# Fitting a nanobody to a bacterial cytotoxin

A protein surface that mixes oily, polar and charged groups poses a chemical problem: a binder must cover the oily parts while replacing the hydrogen bonds that polar groups lose when water is pushed aside. Here the surface belongs to a cytotoxin from Thermodesulfobacteriota, possibly one domain of it, and the binder is a 114-residue nanobody.

Target sequence: MDSKRTKAFKSLFNNLPDNIKESARKQYKVFLENQSHPSLRRKQVGSTRNNRFKVYEVTICMGYRATYFRDEDVYVWFWIGTHDSFDKRY

Starting nanobody: QVQLVESGGGLVQAGGSLRLSCAASGSISSIDIIGWYRQAPGKQRELVAAILTGGVIIYADSVKGRFTLSRDNAKNTVYLQMNSLKPEDTAVYYCNVLSSQEYWGQGTQVTVSS

Folding the sequences together gives this model.
């Protein structure tokens, strides 16, 4: 299993609060051990038009998610952030 | 500073079409990711479609085949063509850009009546 992080992912991760970074690292270890672990709540959220690359979301902690797309055995993490944007505007 | 200007939302009957646009203004040397998210009342914000680094275009399964994302690089503008609209597509649609920072538009309302 090969994992890569885009520039976008690295930038988003670096701007997270320290406790959320820690939760993300913990959930990544869980992901490495068992990609189907229930705490990940992994679900497919999209794909390319030809269905070649599928997009998955995993749970980091309350209110935070991360997404990757899969190309064979390569996992490309491209987004991490908060799921609840509307209540946070104010 | 970067501003995102969304347009094209509105009210449409089920089965209809809308075309959303998002123009990025300001000094953007490169765009890593650009796309659309949506949020319906009482629901979490969800991916609709995005162009990722390397030009890969992804869609949410609920819109694949109905929505088409395209980009005009000369204008720093992305378009979302929404066809065969359903009431469940009703939401505020947000443009999202990630370059050196993450930027969100103010949102444009799309309402699909049955």

All structures and outcomes here are computed predictions, with nothing measured in the laboratory.

Numbering runs sequentially along each chain and follows no antibody scheme. Residues belong to the nanobody unless identified as the target's, and CDR1, CDR2 and CDR3 are its variable loops. Each round mutates the best design so far, and only improvements carry forward.

## Round 1: isoleucine 34 to methionine, valine 56 to isoleucine

Ile34 in CDR1 has no steady contact with the target, while Val56 in CDR2 rests against target Phe53. Do these mutations make the association less stable?

Prediction: No, the modelled association becomes more stable, and both carry forward.

Met34 also lacks a steady contact, but Ile56 reaches target Phe69 as well as Phe53. Its extra carbon probably covers more aromatic surface, though Met34 may contribute indirectly.

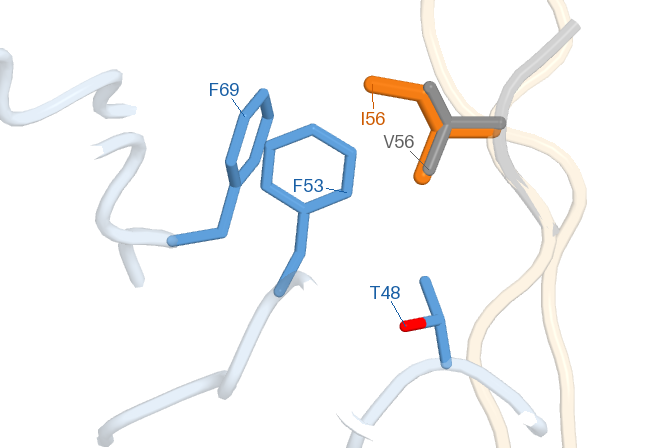
Valine 56 (gray) to isoleucine (orange), with target Thr48, Phe53 and Phe69 in blue. Dashes in these pictures mark polar contacts in a single prediction; a bond that most other predictions lack is treated as absent in the text.

## Round 2: aspartate 32 to proline, tyrosine 59 to tryptophan

Asp32 in CDR1 touches target Ala8 and hydrogen-bonds to its backbone. Tyr59 in CDR2 pairs backbones with target Ser47, and both touches and hydrogen-bonds to target Arg49. Is this variant an improvement over the best design so far?

Prediction: No, it is on par, and is set aside.

The nanobody docks differently, with Pro32 against target Thr48, Phe53 and Phe69, and Trp59 pairing backbones with target Ser85. The tie therefore says little about either mutation in the original arrangement.

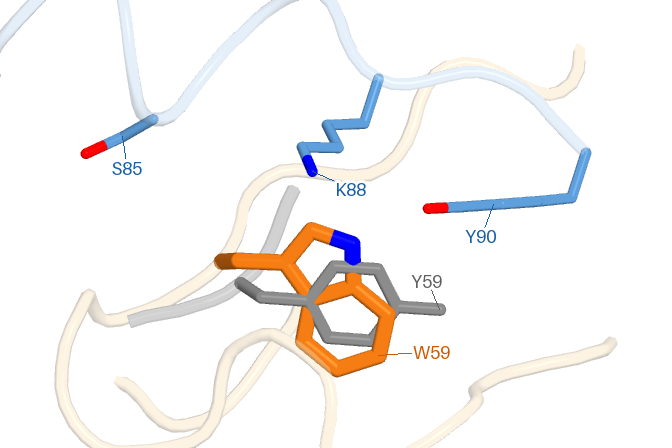
Tyrosine 59 to tryptophan near target Ser85, Lys88 and Tyr90, with the old binder laid onto the new pose.

## Round 3: isoleucine 56 to glutamine, tyrosine 59 to aspartate

Ile56 covers target Phe53 and Phe69, and Tyr59 holds target Ser47 and Arg49. Does this pair improve binding, or is it a liability?

Prediction: It is a severe liability for computed binding.

No reliable arrangement emerges, so new contacts cannot be read. Polar glutamine plausibly suits the phenylalanines poorly, and aspartate lacks tyrosine's broad ring.

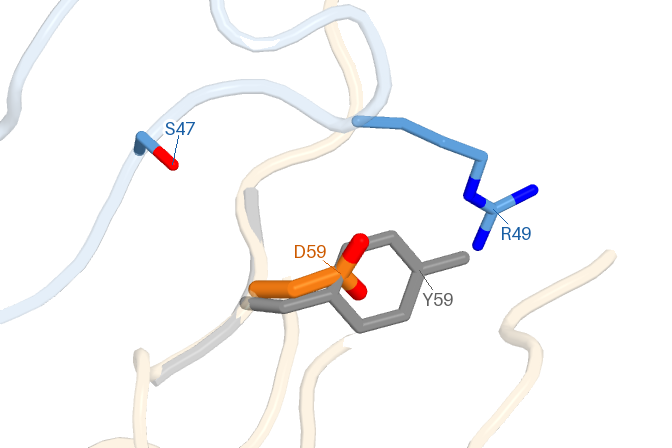
Tyrosine 59 to aspartate, with target Ser47 and Arg49.

## Round 4: tyrosine 59 to isoleucine, leucine 98 to glycine

Tyr59 engages target Ser47 and Arg49, while Leu98 in CDR3 leans on the target's helical Ala8 and Leu12. Do these mutations destabilize the association?

Prediction: Yes, it is expected to be far less stable.

Ile59 keeps the backbone bond but loses target Arg49, as do framework Lys64 and Thr68, although Ile57 picks it up. Gly98, having no side chain, leaves the helix without its leucine partner. Either loss could be responsible.

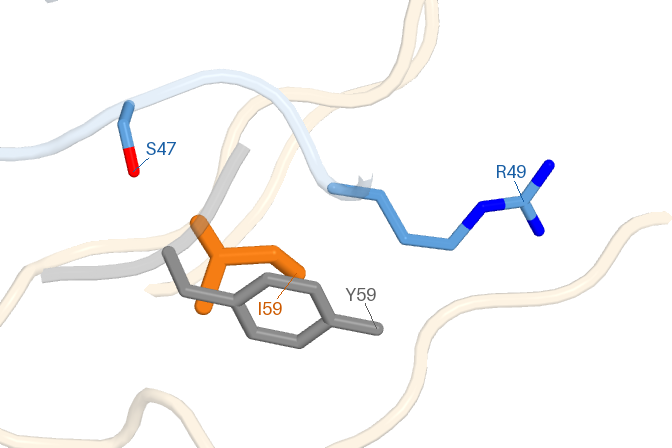
Tyrosine 59 to isoleucine, with target Ser47 and Arg49.

## Round 5: leucine 52 to lysine, isoleucine 57 to leucine

In CDR2, Leu52 sits against target Phe69 and Phe78, while Ile57 only grazes target Ser47, Thr48 and Arg49. Does this variant improve on the best design so far?

Prediction: No, it is a large step backward.

The nanobody cannot be placed with confidence. The likelier cause is Lys52, since burying a charge in an oily patch is costly, but its effect is not isolated.

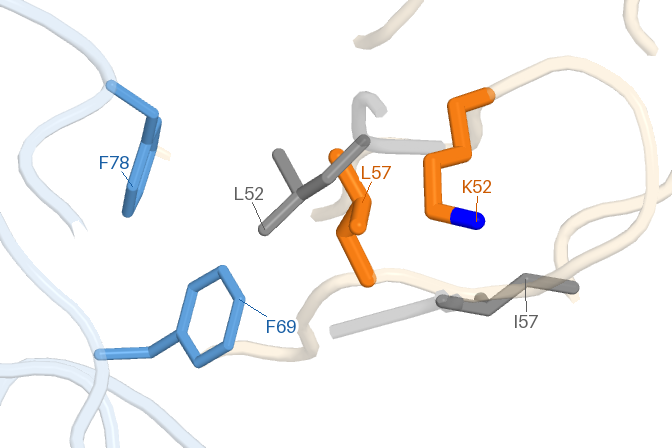
Leucine 52 to lysine and isoleucine 57 to leucine, laid onto the earlier pose beside target Phe69 and Phe78.

## Round 6: aspartate 32 to glutamate, threonine 53 to valine

Asp32 touches and hydrogen-bonds to target Ala8, and Thr53 in CDR2 has no lasting target contact. Do these mutations help binding or hinder it?

Prediction: They improve computed binding, and both carry forward.

Glu32 hydrogen-bonds to target Thr6 and to the backbone of target Lys7 and Ala8, resting against the latter two. Val53 meets target Thr6 and Phe69. Glutamate's longer reach and valine's methyl in place of a hydroxyl may both help, apparently outweighing hydrogen bonds lost at framework Asp61.

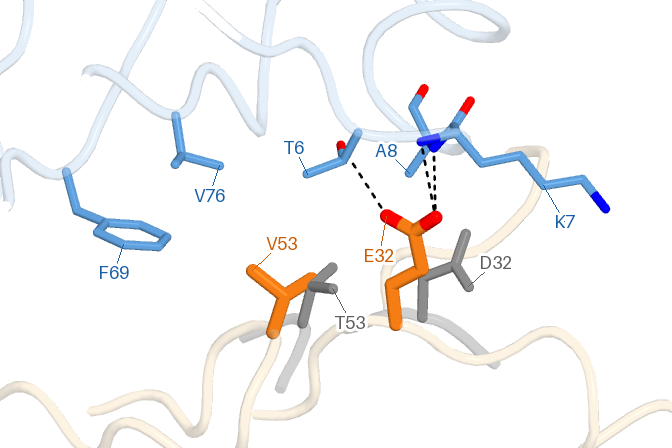
Aspartate 32 to glutamate and threonine 53 to valine, with target Thr6, Lys7, Ala8 and Phe69.

## Round 7: valine 53 to methionine, glutamate 102 to tryptophan

Val53 touches target Thr6 and Phe69. Glu102 in CDR3 lies against target Trp79 and hydrogen-bonds to it. Does this pair make the association less stable?

Prediction: Yes, modelled stability falls sharply.

Met53 loses target Phe69, and Trp102 touches target Trp79 without the hydrogen bond. The larger side chains seem to fit less precisely, despite contacts gained elsewhere.

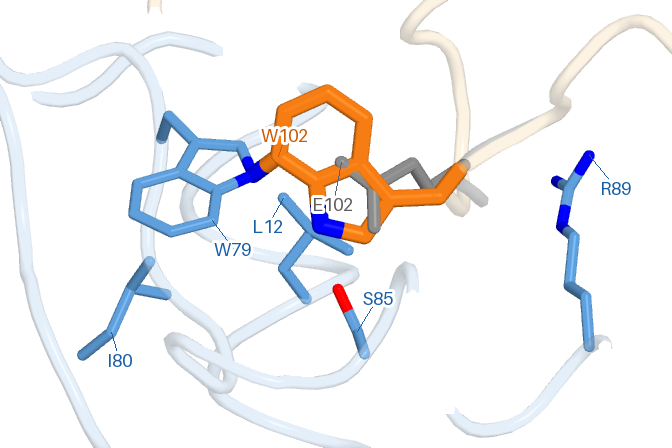
Glutamate 102 to tryptophan, with target Leu12, Trp79, Ile80, Ser85 and Arg89.

## Round 8: glutamate 32 to aspartate, serine 100 to lysine

Glu32 holds target Thr6, Lys7 and Ala8, while Ser100 in CDR3 brushes target Ser11. Is this variant better than the best design so far?

Prediction: No, it is much worse.

The nanobody shifts to another pose, where Asp32 skims target Thr48 and Phe69 and Lys100 finds no steady partner. A shorter acid or a new positive charge might undermine the original fit.

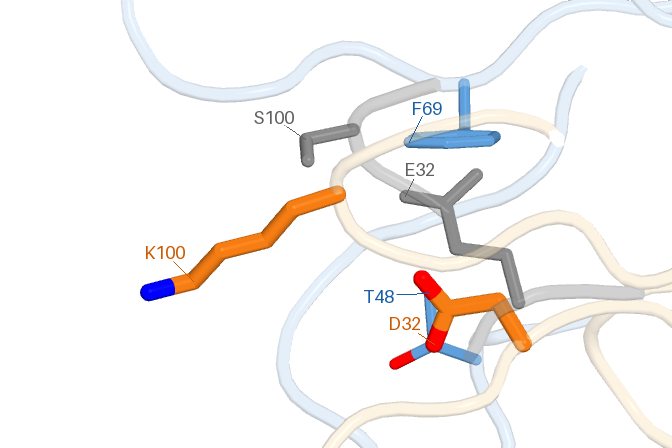
Glutamate 32 to aspartate and serine 100 to lysine, with target Thr48 and Phe69 and the old binder laid onto the new pose.

## Round 9: tyrosine 59 to methionine, glutamate 102 to valine

Tyr59 hydrogen-bonds to target Ser47 and Arg49, and Glu102 to target Trp79. Is this pair a benefit or a liability?

Prediction: It is a major liability for modelled binding.

Met59 keeps the backbone pairing and still touches target Arg49, while Val102 meets target Leu12 instead of Trp79. Neither replaces the old side-chain hydrogen bond, which may explain the drop, along with bonds lost at Glu32.

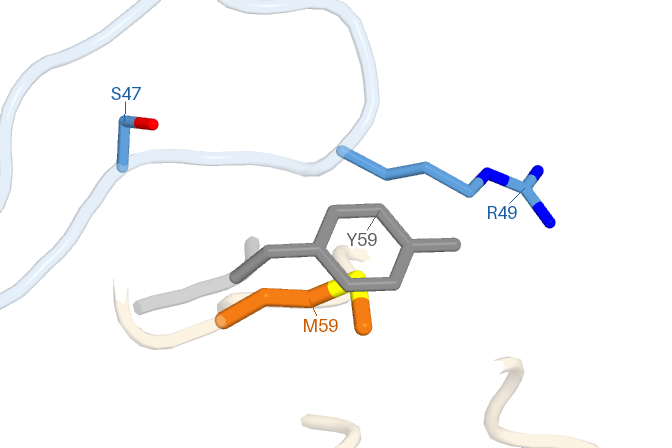
Tyrosine 59 to methionine, with target Ser47 and Arg49.

## Round 10: tyrosine 59 to arginine, serine 100 to aspartate

Tyr59 lies along target Ser47 and Arg49, and Ser100 lightly touches target Ser11. Do these mutations weaken the association?

Prediction: Yes, the computed association is far less stable.

No dependable pose is found. Repulsion between Arg59 and target Arg49 is one possibility, but there are no contacts to confirm it or to clear Asp100.

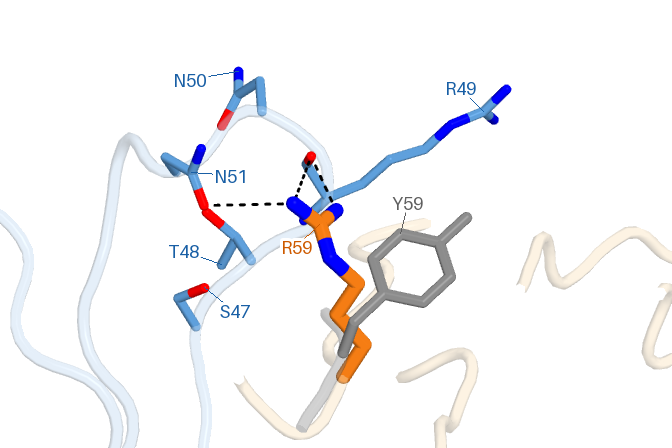
Tyrosine 59 to arginine, with target residues Ser47 through Asn51.

## Round 11: isoleucine 57 to valine, serine 100 to asparagine

Ile57 makes only glancing contact with target Ser47, Thr48 and Arg49, as Ser100 does with target Ser11. Is this variant an improvement?

Prediction: No, it is level with the best design so far, which stays in place.

Val57 remains peripheral, and Leu98 regains target Ala8 and Leu12. Asn100 bonds to target Ser11 through its own backbone, which needs no particular side chain. Both positions appear to tolerate these modest changes.

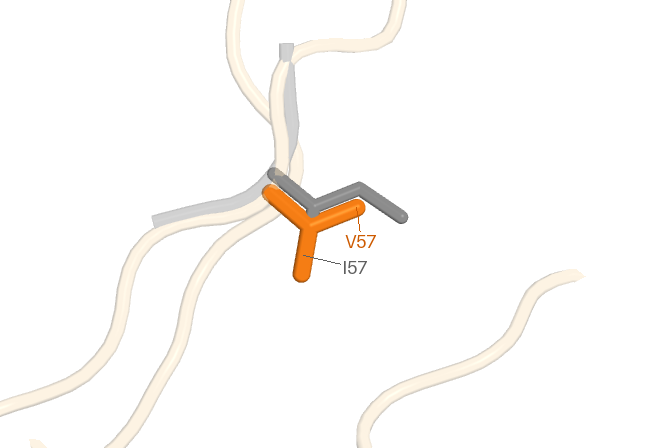
Isoleucine 57 to valine, with no target residue close enough to be drawn.

## Round 12: glutamate 32 to aspartate, isoleucine 56 to valine

Glu32 grips target Thr6, Lys7 and Ala8, and Ile56 spans target Phe53 and Phe69. Does restoring these two starting residues help or hurt binding?

Prediction: It hurts expected binding greatly.

Asp32 keeps the hydrogen bonds but no longer rests against target Lys7, and Val56 loses target Phe69. Each side chain is just one carbon shorter, suggesting that close packing matters even when hydrogen bonds survive.

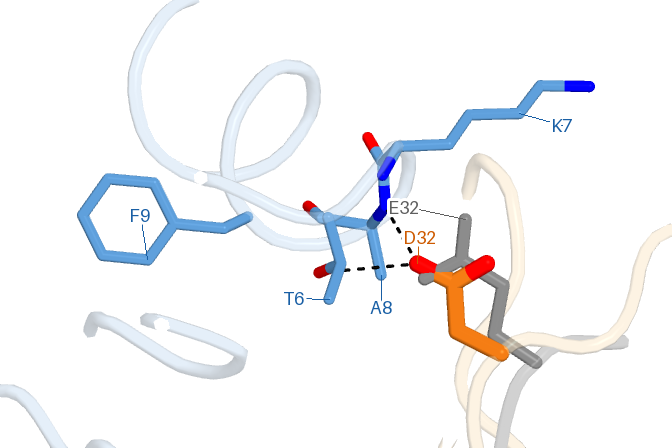
Glutamate 32 to aspartate, with target Thr6, Lys7, Ala8 and Phe9.

## Round 13: glutamate 32 to alanine, valine 53 to tyrosine

Glu32 bonds to target Thr6, Lys7 and Ala8, while Val53 bridges target Thr6 and Phe69. Do these mutations make the complex less stable?

Prediction: Yes, the modelled complex is much less stable.

Ala32 makes no steady contact, and Tyr53 keeps only target Thr6. Losing glutamate's bonds is probably costly. Tyrosine, like methionine before it, misses target Phe69, suggesting that position 53 suits a compact nonpolar residue.

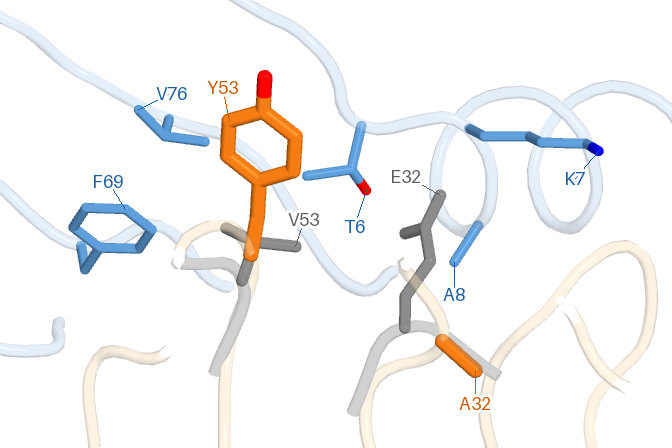
Glutamate 32 to alanine and valine 53 to tyrosine, with target Thr6, Lys7, Ala8 and Phe69.

## Round 14: glutamate 32 to tyrosine, leucine 98 to valine

Glu32 meets target Thr6, Lys7 and Ala8, and Leu98 currently lies against target Phe78 and Trp79. Does this variant surpass the best design so far?

Prediction: No, it falls far behind.

Its placement is too uncertain for contacts to explain the result. Tyrosine may be too bulky for glutamate's site, or valine too short for leucine's.

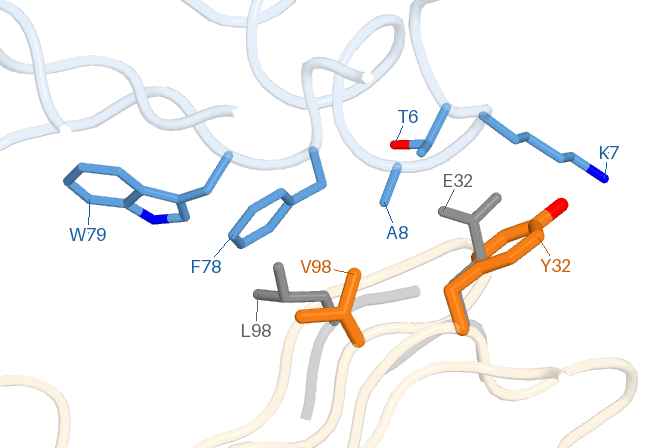
Glutamate 32 to tyrosine and leucine 98 to valine, laid onto the earlier pose with target Thr6, Lys7, Ala8, Phe78 and Trp79.

## Round 15: glycine 54 to arginine, isoleucine 57 to phenylalanine

Gly54 in CDR2 has no steady target partner, and Ile57 skims target Ser47, Thr48 and Arg49. Does this pair improve binding, or is it a liability?

Prediction: It improves modelled binding, and both mutations carry forward.

Arg54 lies against target Phe69 and forms a salt bridge with target Asp71, while Phe57 stays marginal. Elsewhere, Gln44 and Leu98 gain contacts, and Tyr59 loses its hydrogen bond to target Arg49. Arginine's long stem and charged tip offer the likeliest explanation, though Phe57 may share the credit.

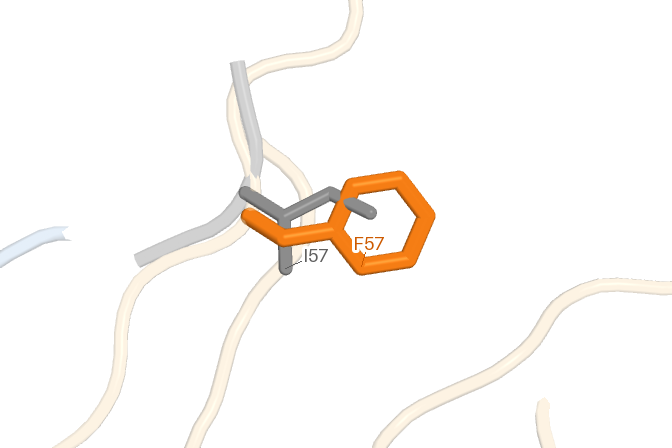
Isoleucine 57 to phenylalanine, with no target residue near enough to be drawn.

## Round 16: glutamate 32 to lysine, tyrosine 59 to isoleucine

Glu32 holds target Thr6, Lys7 and Ala8. Tyr59 pairs backbones with target Ser47 and leans on target Arg49. Do these mutations destabilize the association?

Prediction: Yes, computed stability drops steeply.

The nanobody docks another way, with Lys32 on target Phe53 and Phe69 and Ile59 pairing backbones with target Ser85. Exposed backbone NH groups at the start of a helix generally favor an acid, so lysine probably suits the old site poorly. Losing the tyrosine may add to the cost.

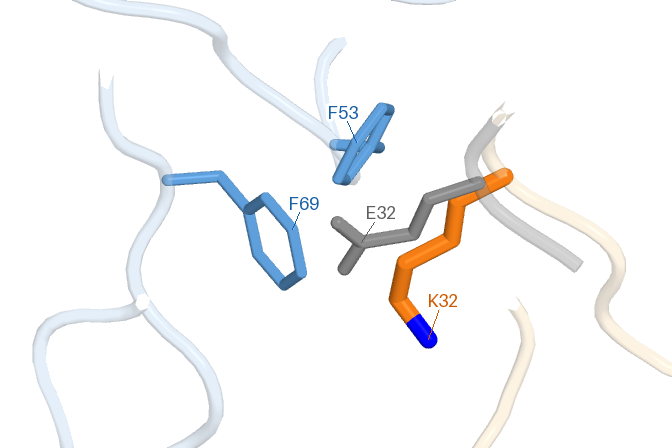
Glutamate 32 to lysine near target Phe53 and Phe69, with the old binder laid onto the new pose.

## Round 17: leucine 52 to asparagine, serine 100 to glycine

Leu52 nestles against target Phe69 and Phe78, and the Ser100 backbone bonds to target Ser11. Is this variant an improvement over the best design so far?

Prediction: No, it is a major step backward.

No trustworthy pose emerges. As with lysine, a polar replacement for Leu52 plausibly mismatches the aromatic patch, although glycine could also loosen CDR3.

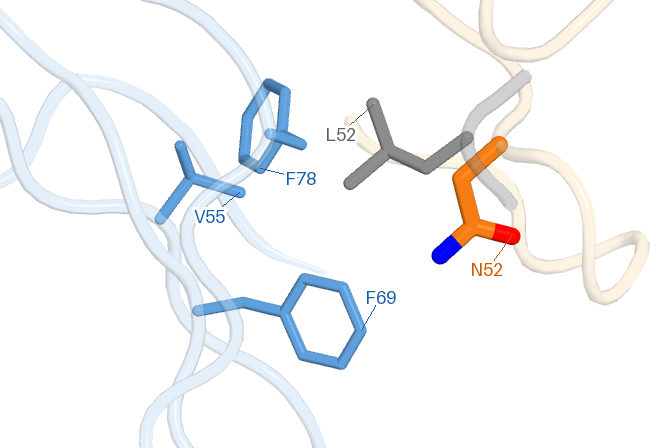
Leucine 52 to asparagine, laid onto the earlier pose with target Val55, Phe69 and Phe78.

## Round 18: isoleucine 33 to phenylalanine, tyrosine 59 to histidine

Ile33 in CDR1 touches target Phe78, and Tyr59 contacts target Ser47 and Arg49. Are these mutations a help or a liability?

Prediction: They are a liability for expected binding, though not a severe one.

Phe33 still meets target Phe78, and His59 keeps the backbone pairing. However, His59 and Thr68 both lose target Arg49, and Val53 loses target Thr6. The smaller ring at position 59 may support that arginine less well.

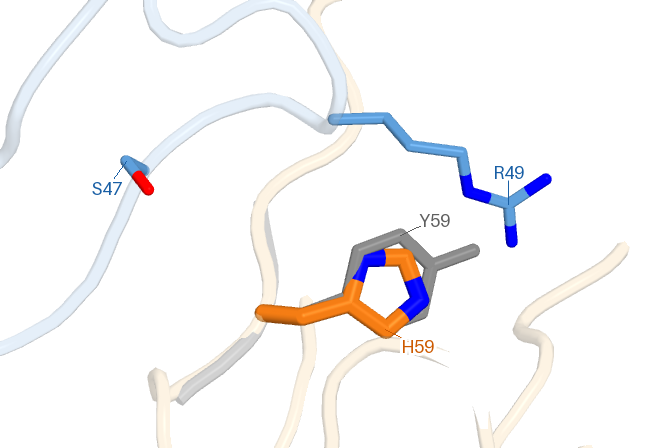
Tyrosine 59 to histidine, with target Ser47 and Arg49.

## Round 19: isoleucine 58 to leucine, serine 99 to arginine

Ile58 in CDR2 rests on target Ser47 and Val55, while Ser99 in CDR3 grazes target Ala8. Does this pair make the association less stable?

Prediction: Yes, it is expected to be much less stable.

Both new residues keep the same partners. Val53 loses target Thr6 and Asp61 gains a hydrogen bond to target Ser47, but these small shifts do not explain so large a decline.

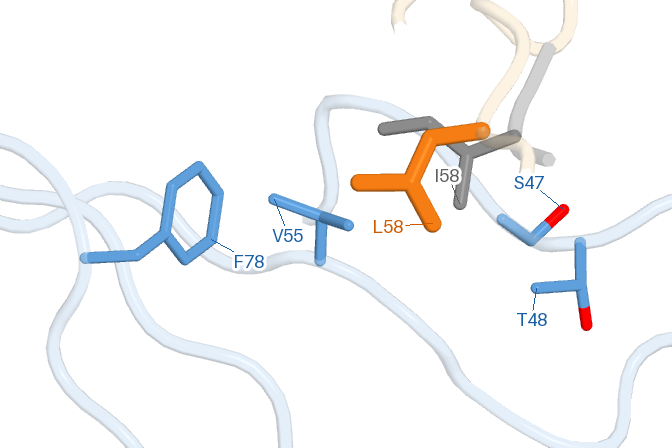
Isoleucine 58 to leucine, with target Ser47, Thr48, Val55 and Phe78.

## The resulting design

The best design overall comes from round 15 and is predicted to bind far better than the start. It carries aspartate 32 to glutamate, isoleucine 34 to methionine, threonine 53 to valine, glycine 54 to arginine, valine 56 to isoleucine and isoleucine 57 to phenylalanine. Its interface is modelled with confidence.

Final nanobody: QVQLVESGGGLVQAGGSLRLSCAASGSISSIEIMGWYRQAPGKQRELVAAILVRGIFIYADSVKGRFTLSRDNAKNTVYLQMNSLKPEDTAVYYCNVLSSQEYWGQGTQVTVSS

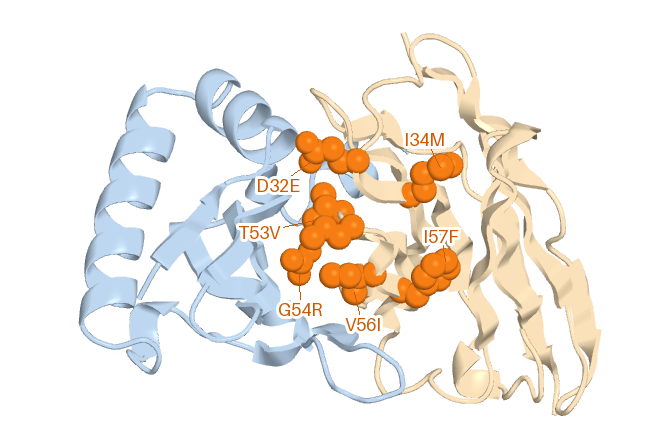
The whole final complex, with the target pale blue, the binder pale orange and side chains that differ from the start as orange spheres.

## What this target wants from a binder

Because the mutations come in pairs, preferences at single positions are inferences. The predictions favor aliphatic side chains over the target's Phe53, Phe69 and Phe78, supplied by Ile33, Leu52, compact Val53 and Ile56. Beside this patch they favor long, charged residues: Glu32 reaching target Thr6, Lys7 and Ala8, and Arg54 reaching target Asp71.

They also favor keeping Ile58 against target Val55, the Tyr59 ring against target Arg49, nonpolar Leu98 against target Ala8, Leu12 and Trp79, and Glu102 hydrogen-bonded to that tryptophan. The framework adds contacts that no mutation tests, including Lys64 and Thr68 at target Arg49, Gln44 at target His83, and Gln39, Arg45, Tyr94 and Trp104 around target Phe86. Position 57 appears more forgiving.

The predictions argue against polar residues at 52 or 56, bulky ones at 53, shorter ones at 32, 56 or 98, charge reversal at 32, and giving up Tyr59 or Glu102 in this pose.